Researcher: The target is a DUF1858 domain-containing protein from the Bacteroidota/Chlorobiota group: MERIEHTTTIEDLVENVPRVVGYLIDQGLPCIVCGQPVWGTLAEMAREKGRTDQEIDKLIADMNSKLVLKKSP

The starting design is a 90-residue minibinder: GVEARALSDGEVEVREGRFRVLATVERKEDGRDYEFALRAYALRDPSVPPLERRMDVEFESERPRSAWMLRQIMRFFAILLIRRLRRRLQ

Folding the sequences together gives this model.
């Protein structure tokens, strides 16, 4: 996966970003809460868990920095 | 709907309609990685081969995760695998 966006589905994240499940659980955003449908996007899941739009933007930026790119030489 | 049944601390059966998944989990020696193994079936349709998948989940902490949390992860992966199998059949 080249980049995580607001419209990235939870399914795509789990399939393409190896550390995402542990990361989201550690952030208090368990996409795996009992009964939660897996049809939604990252932004939709975060909003349902009480995050504001500004918090979601920061979350996505953090995820792209920490989970998608290994930029440190 | 989706029905999940714990068979043991490290094994869950998940069923949705004609689809069934058996999932297991094992903690690796480093204590941060957990390996999940899943096998999905379409019941009463022998023309559809089982779909198998392995997934690793890595946490930042070495603290052991509870059996409850691991079962939630197995249920989650199982649901995703059922959706993948259903899409293949369309």
């Amino acid at each position: 996966m080249e980049r995580i966006e607001h419209t990235t589905t939870i399914e795509d994240l789990v399939e393409n970003v190896p550390r995402v499940v542990g990361y989201l659980i550690d952030q208090g955003l368990p996409c795996i809460v009992c009964g939660q449908p897996v049809w939604g996007t990252l932004a939709e899941m975060a909003r349902e868990k009480g995050r504001t739009d500004q918090e979601i933007d920061k979350l996505i930026a953090d995820m792209n920095s920490k989970l998608v790119l290994k930029k440190s030489p | 709907g989706v029905e999940a049944r714990a068979l043991s601390d490290g094994e869950v059966e998940v069923r949705e309609g004609r689809f069934r998944v058996l999932a297991t989990v094992e903690r690796k020696e480093d204590g941060r990685d957990y390996e999940f193994a899943l096998r999905a079936y379409a019941l009463r349709d022998p023309s559809v081969p089982p779909l198998e998948r392995r997934m690793d989940v890595e946490f930042e902490s070495e603290r052991p995760r509870s059996a409850w949390m691991l079962r939630q992860i197995m249920r989650f992966f199982a649901i995703l695998l059922i959706r993948r199998l259903r899409r293949r059949l369309q």

Where do they meet?

Modeller: The binder's helix and fifth strand cover a hydrophobic patch formed by the target's Val14, Val21, Ile25 and Ile32. Beside it lie the target's acidic Glu11, Glu15 and Asp26, and its loop from Cys31 to Pro37. All structures and binding changes here are computed predictions, not measurements.

Researcher: The binder's Arg53 forms a salt bridge with target Glu15, and its Glu60 grazes target Asp26. Would p.Arg53His + p.Glu60Asn make the binder better?

Modeller: Probably not; it looks unchanged. His53 loses the bridge while Asn60 hydrogen-bonds to Asp26, so loss and gain may cancel.

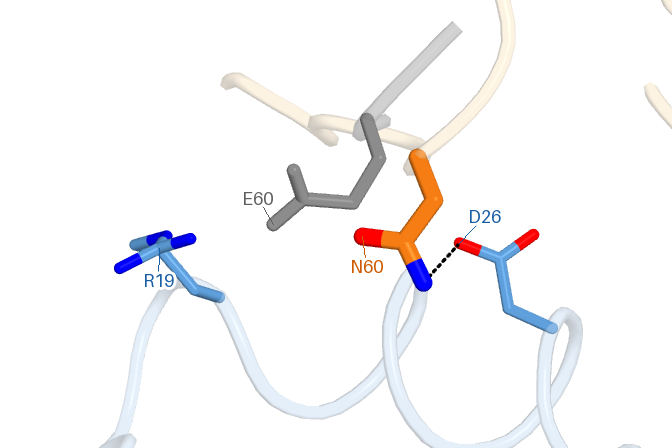
The p.Glu60Asn change near target Arg19 and Asp26, with the old side chain gray, the new one orange and target residues blue. Each close-up shows one of several predicted models, with close polar atoms joined by dashes; the text counts only contacts that most of the models share.

Researcher: Does p.Glu60Arg, at that same loop position, disrupt association?

Modeller: No, predicted association is unaffected. Arg60 forms a salt bridge with target Asp26, but the binder's Arg65 loses its own, apparently just a swap of partners.

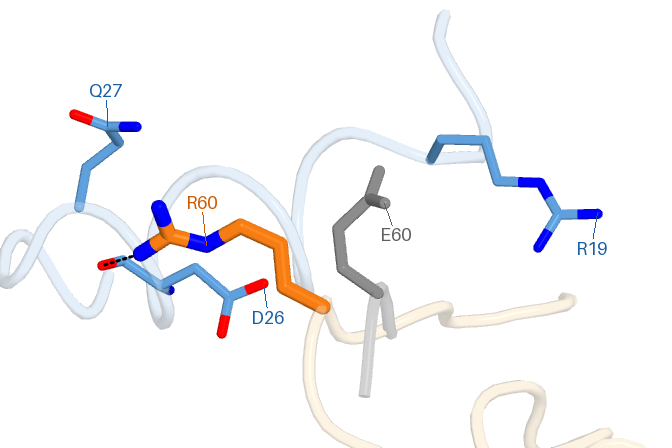
The p.Glu60Arg change near target Arg19, Asp26 and Gln27.

Researcher: Asp33, on the binder's fourth strand, has no lasting target contact. Rate p.Asp33Glu as positive, negative or null for affinity.

Modeller: Null, the prediction suggests. Glutamate keeps the charge and also stays clear of the target.

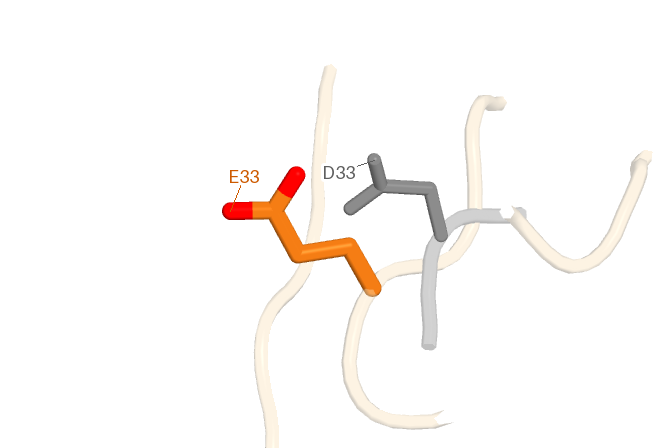
The p.Asp33Glu change, with no target residue close enough to draw.

Researcher: In the binder's loop, Glu60 brushes target Asp26 and Arg65 pairs with it. Does p.Glu60Ala + p.Arg65Tyr retain, exceed or fall short of the starting design's binding?

Modeller: It is predicted to retain it. Tyr65 hydrogen-bonds to the target's Asp26 and Gly22 backbone and lies against its Ile25, perhaps offsetting the lost bridge. The start remains the working design.

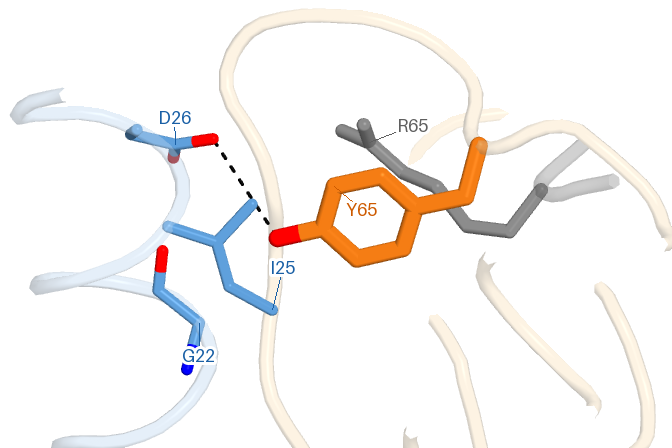
The p.Arg65Tyr change near target Gly22, Ile25 and Asp26.

Researcher: Phe76, in the binder's helix, rests against target Val14, Cys31 and Ile32. Does p.Phe76Met improve binding?

Modeller: Yes, in the prediction. Met76 keeps Val14 and Ile32, reaches the target's Val21, Gln36 and Pro37, and makes a backbone hydrogen bond with its Gly35. A flexible side chain probably lets the helix settle against the loop better than a rigid ring does. This becomes the working design.

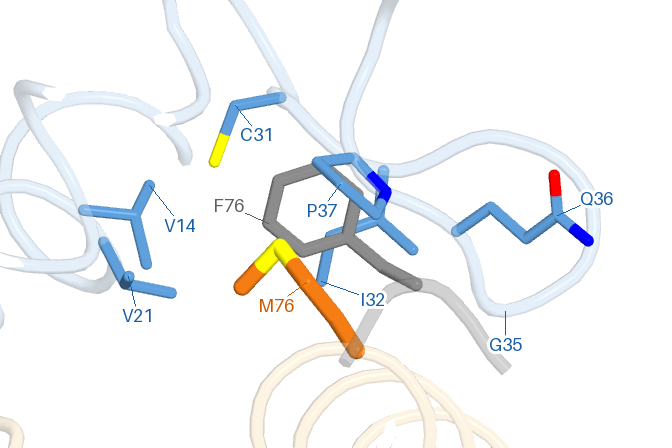
The p.Phe76Met change among target Val14, Val21, Cys31, Ile32, Gly35, Gln36 and Pro37.

Researcher: On that helix, Arg75 lies against target Gly35, and Ile79 against target Gln36. With p.Arg75Trp + p.Ile79Met, is binding tightened or loosened?

Modeller: Greatly loosened, by the look of the model. Trp75 covers the target's Cys34 and Gly35, but Met79 only skims the loop and the binder's Met76 loses its backbone hydrogen bond. Either change could be unseating the helix.

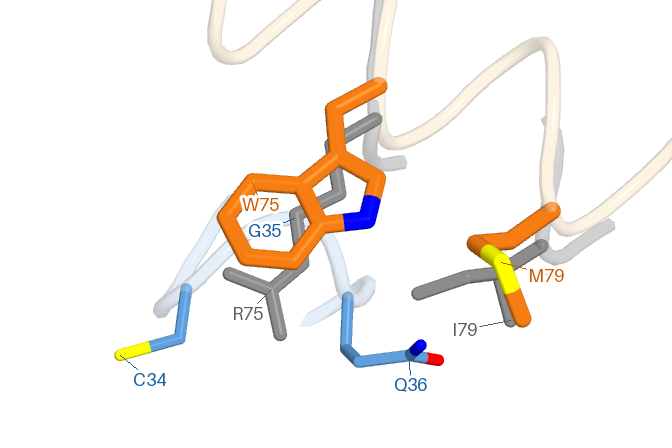
The p.Arg75Trp + p.Ile79Met changes near target Cys34, Gly35 and Gln36.

Researcher: The binder's strand residue Phe59 covers target Gly22, Ile25 and Asp26, and its helix residue Arg83 bridges to target Glu11. Would p.Phe59Val + p.Arg83Leu make the binder better?

Modeller: Probably not; it looks far worse. Val59 reaches only Gly22, and Leu83 cannot form a salt bridge. Both losses plausibly contribute.

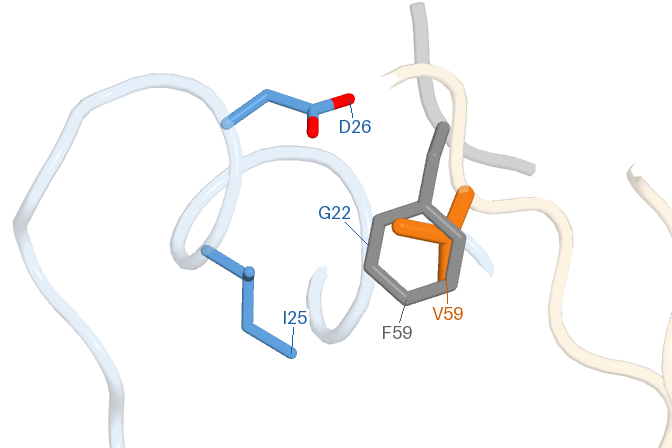
The p.Phe59Val change near target Gly22, Ile25 and Asp26.

Researcher: Does p.Arg75Ala, shortening the side chain beside target Gly35, disrupt association?

Modeller: Yes, modelled association is disrupted. Ala75 still touches Gly35, so the contacts don't explain it. Arginine's length or charge may matter.

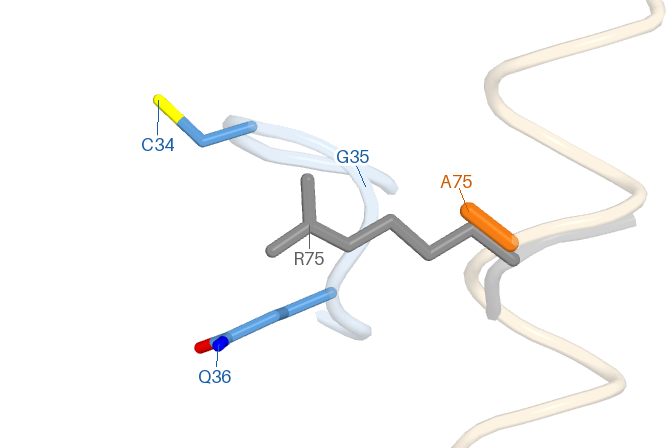
The p.Arg75Ala change near target Cys34, Gly35 and Gln36.

Researcher: The binder's Arg75 meets target Gly35, while Met76 spans the hydrophobic patch and loop. Rate p.Arg75Ile + p.Met76Phe for affinity.

Modeller: Strongly negative, most likely. Ile75 loses touch with the target, and Phe76 gives up the Gly35 hydrogen bond and the target's Gln36 and Pro37. This reverses the earlier gain, and losing arginine probably adds to the cost.

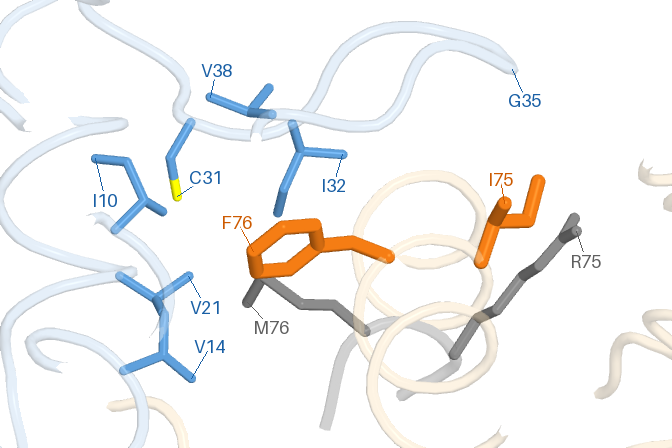
The p.Arg75Ile + p.Met76Phe changes among target Ile10, Val14, Val21, Cys31, Ile32, Gly35 and Val38.

Researcher: The binder's Glu58 skims target Gly22, Tyr23 and Asp26, and Phe59 lies over target Gly22, Ile25 and Asp26. How does p.Glu58Ser + p.Phe59Leu compare with the working design?

Modeller: Its predicted binding falls short. Ser58 hydrogen-bonds to target Arg19, but Leu59 makes no lasting contact. Gly22 has no side chain, so it probably leaves a flat surface that a ring covers better than leucine or valine.

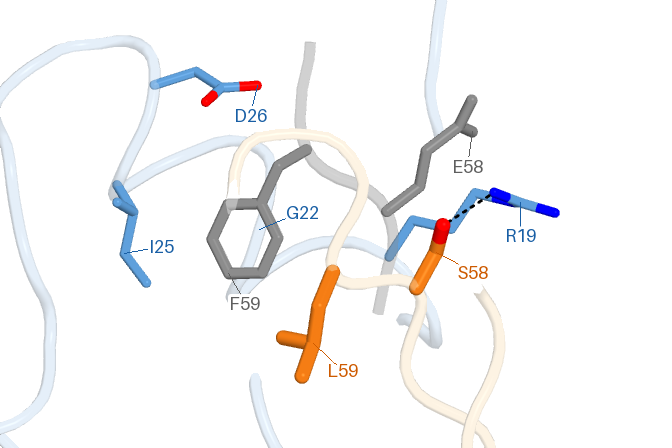
The p.Glu58Ser + p.Phe59Leu changes near target Arg19, Gly22, Ile25 and Asp26.

Researcher: Gln72, in the binder's helix, lightly touches target Ile32, Cys34 and Gly35. Does p.Gln72Ile improve binding?

Modeller: No, it makes predicted binding worse. Ile72 meets Ile32, but the binder's Ile73 loses that same contact, so the new side chain may merely displace its neighbour.

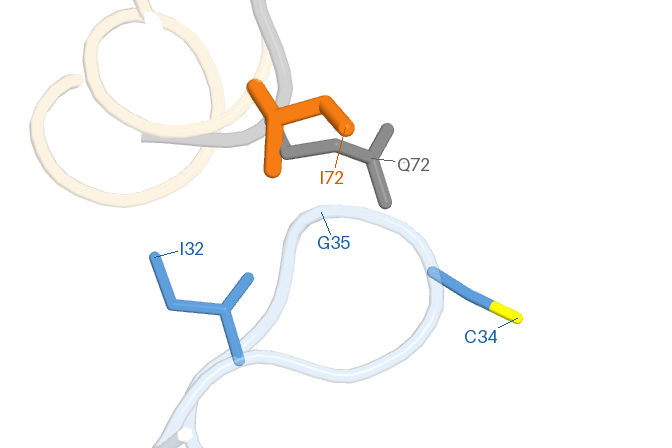
The p.Gln72Ile change near target Ile32, Cys34 and Gly35.

Researcher: Leu51, on the binder's fifth strand, stays away from the target. With p.Leu51Glu + p.Gln72Leu, again replacing that lightly touching glutamine, is binding tightened or loosened?

Modeller: Loosened, the model suggests. Glu51 makes no contact, while Leu72 meets target Ile32 and Gly35. Position 72 may prefer a polar side chain, though Glu51 could share the blame.

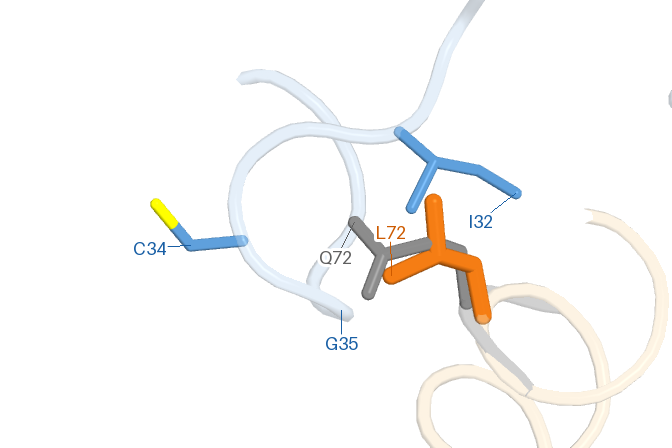
The p.Gln72Leu change near target Ile32, Cys34 and Gly35.

Researcher: The binder's Arg53 now hydrogen-bonds to the backbone of target Glu15, and Arg75 adjoins target Gly35. Would p.Arg53Tyr + p.Arg75Trp make the binder better?

Modeller: Probably not; it looks far worse. The modelled complex is too uncertain for contacts to explain why, though both mutants containing Trp75 fare very poorly.

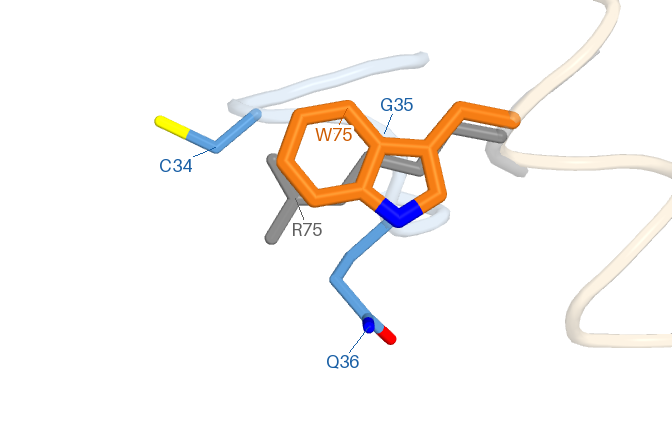
The p.Arg75Trp change near target Cys34, Gly35 and Gln36.

Researcher: Val57, on the binder's fifth strand, sits against target Val21. Does p.Val57Ala disrupt association?

Modeller: Yes, it is predicted to. Ala57 only grazes target Gly22, and the binder's Met55 and Phe77 lose target Pro18. Valine's bulk probably holds this hydrophobic cluster together.

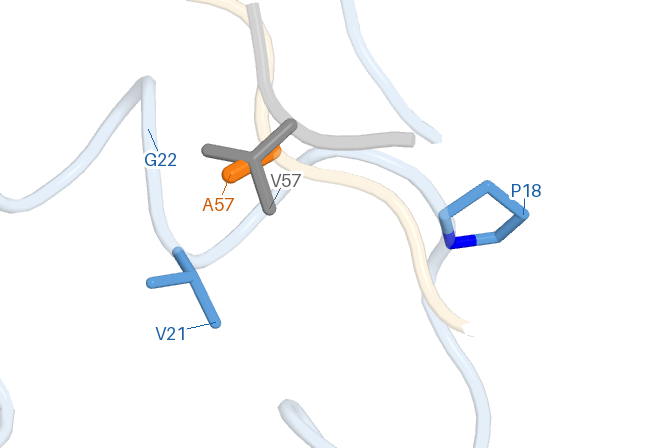
The p.Val57Ala change near target Pro18, Val21 and Gly22.

Researcher: The binder's Arg53 reaches the backbone of target Glu15, and Arg83 pairs with target Glu11. Rate p.Arg53Asn + p.Arg83Gly for affinity.

Modeller: Negative, most likely. Neither replacement holds a target contact. Two positive charges leave an acidic region, and glycine may also destabilize the helix.

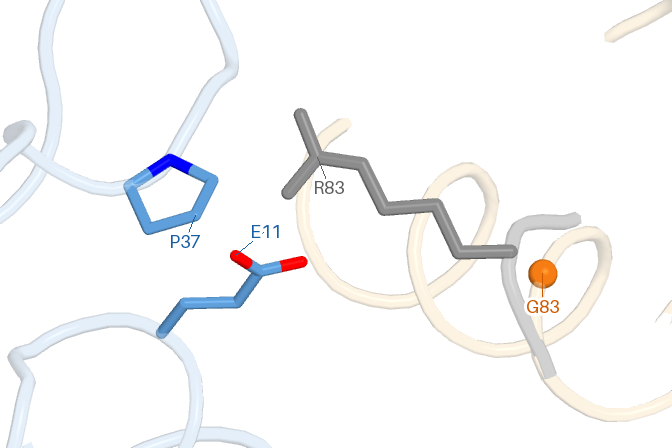
The p.Arg83Gly change near target Glu11 and Pro37.

Researcher: The binder's Glu58 skims target Gly22, Tyr23 and Asp26. Its Glu60 makes a backbone hydrogen bond to Asp26, with their like charges close. How does p.Glu58Lys + p.Glu60Arg compare with the working design?

Modeller: It exceeds it in predicted binding and becomes the working design. Lys58 touches the target only lightly, and Arg60 keeps the backbone bond, so relief of repulsion near Asp26 is the likely reason. Arg60 alone looks neutral in the starting design, so neither change can take sole credit.

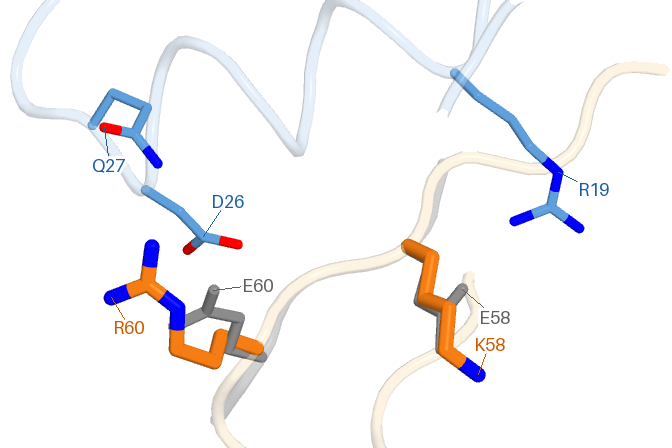
The p.Glu58Lys + p.Glu60Arg changes near target Arg19, Asp26 and Gln27.

Researcher: The binder's Asp33 now brushes target Arg19, and Ile79 meets target Gln36. Does p.Asp33Glu + p.Ile79Trp improve binding?

Modeller: Yes, by a large predicted margin, and both changes are kept. Trp79 spreads across the target's Glu11, Gln36 and Pro37, while Glu33 makes no lasting contact. Since p.Asp33Glu alone looks neutral in the starting design, the broad tryptophan ring probably supplies the gain.

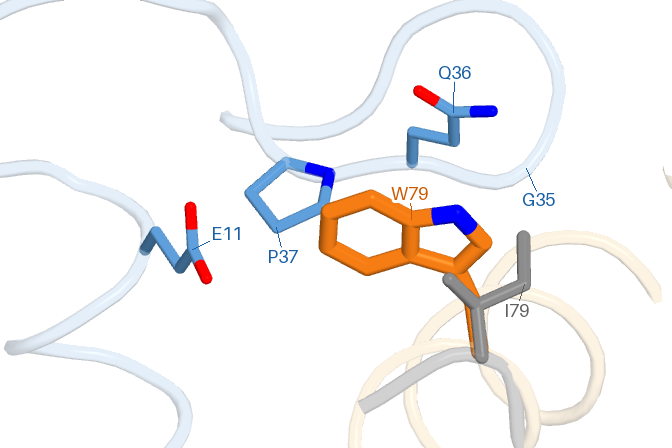
The p.Ile79Trp change near target Glu11, Gly35, Gln36 and Pro37.

Researcher: Which design is best overall?

Modeller: That last mutant, with a confidently modelled interface and far better predicted binding than the start. It carries p.Asp33Glu + p.Glu58Lys + p.Glu60Arg + p.Phe76Met + p.Ile79Trp: GVEARALSDGEVEVREGRFRVLATVERKEDGREYEFALRAYALRDPSVPPLERRMDVKFRSERPRSAWMLRQIMRMFAWLLIRRLRRRLQ

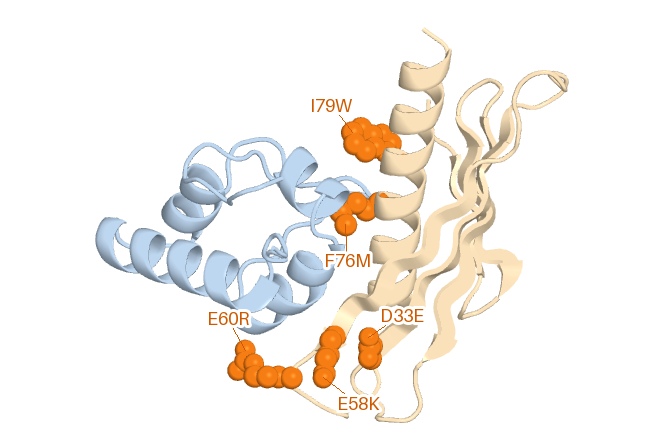
The final complex, with the target pale blue, the binder pale orange and side chains differing from the start as orange spheres.

Researcher: What does this target want from a binder?

Modeller: The predictions favor hydrophobic cover for the target's Val14, Pro18, Val21 and Ile32, supplied by the binder's Met55, Val57, Ile73, Met76, Phe77 and Leu80, plus a ring at binder position 59 over target Gly22 and Ile25. Along the target's loop, they favor binder arginine at 75, flexible methionine at 76 and broad tryptophan at 79. Positive charge suits the rim, with the binder's Lys58 and Arg60 near target Asp26, Arg83 at target Glu11, and Arg84 and Arg87 at target Glu15.

They argue against shrinking binder positions 57 or 59, putting branched hydrophobic residues at 72, or keeping both glutamates near target Asp26. Replacing the binder's Arg75 also looks costly, as does replacing Arg83, although that change appears only alongside others.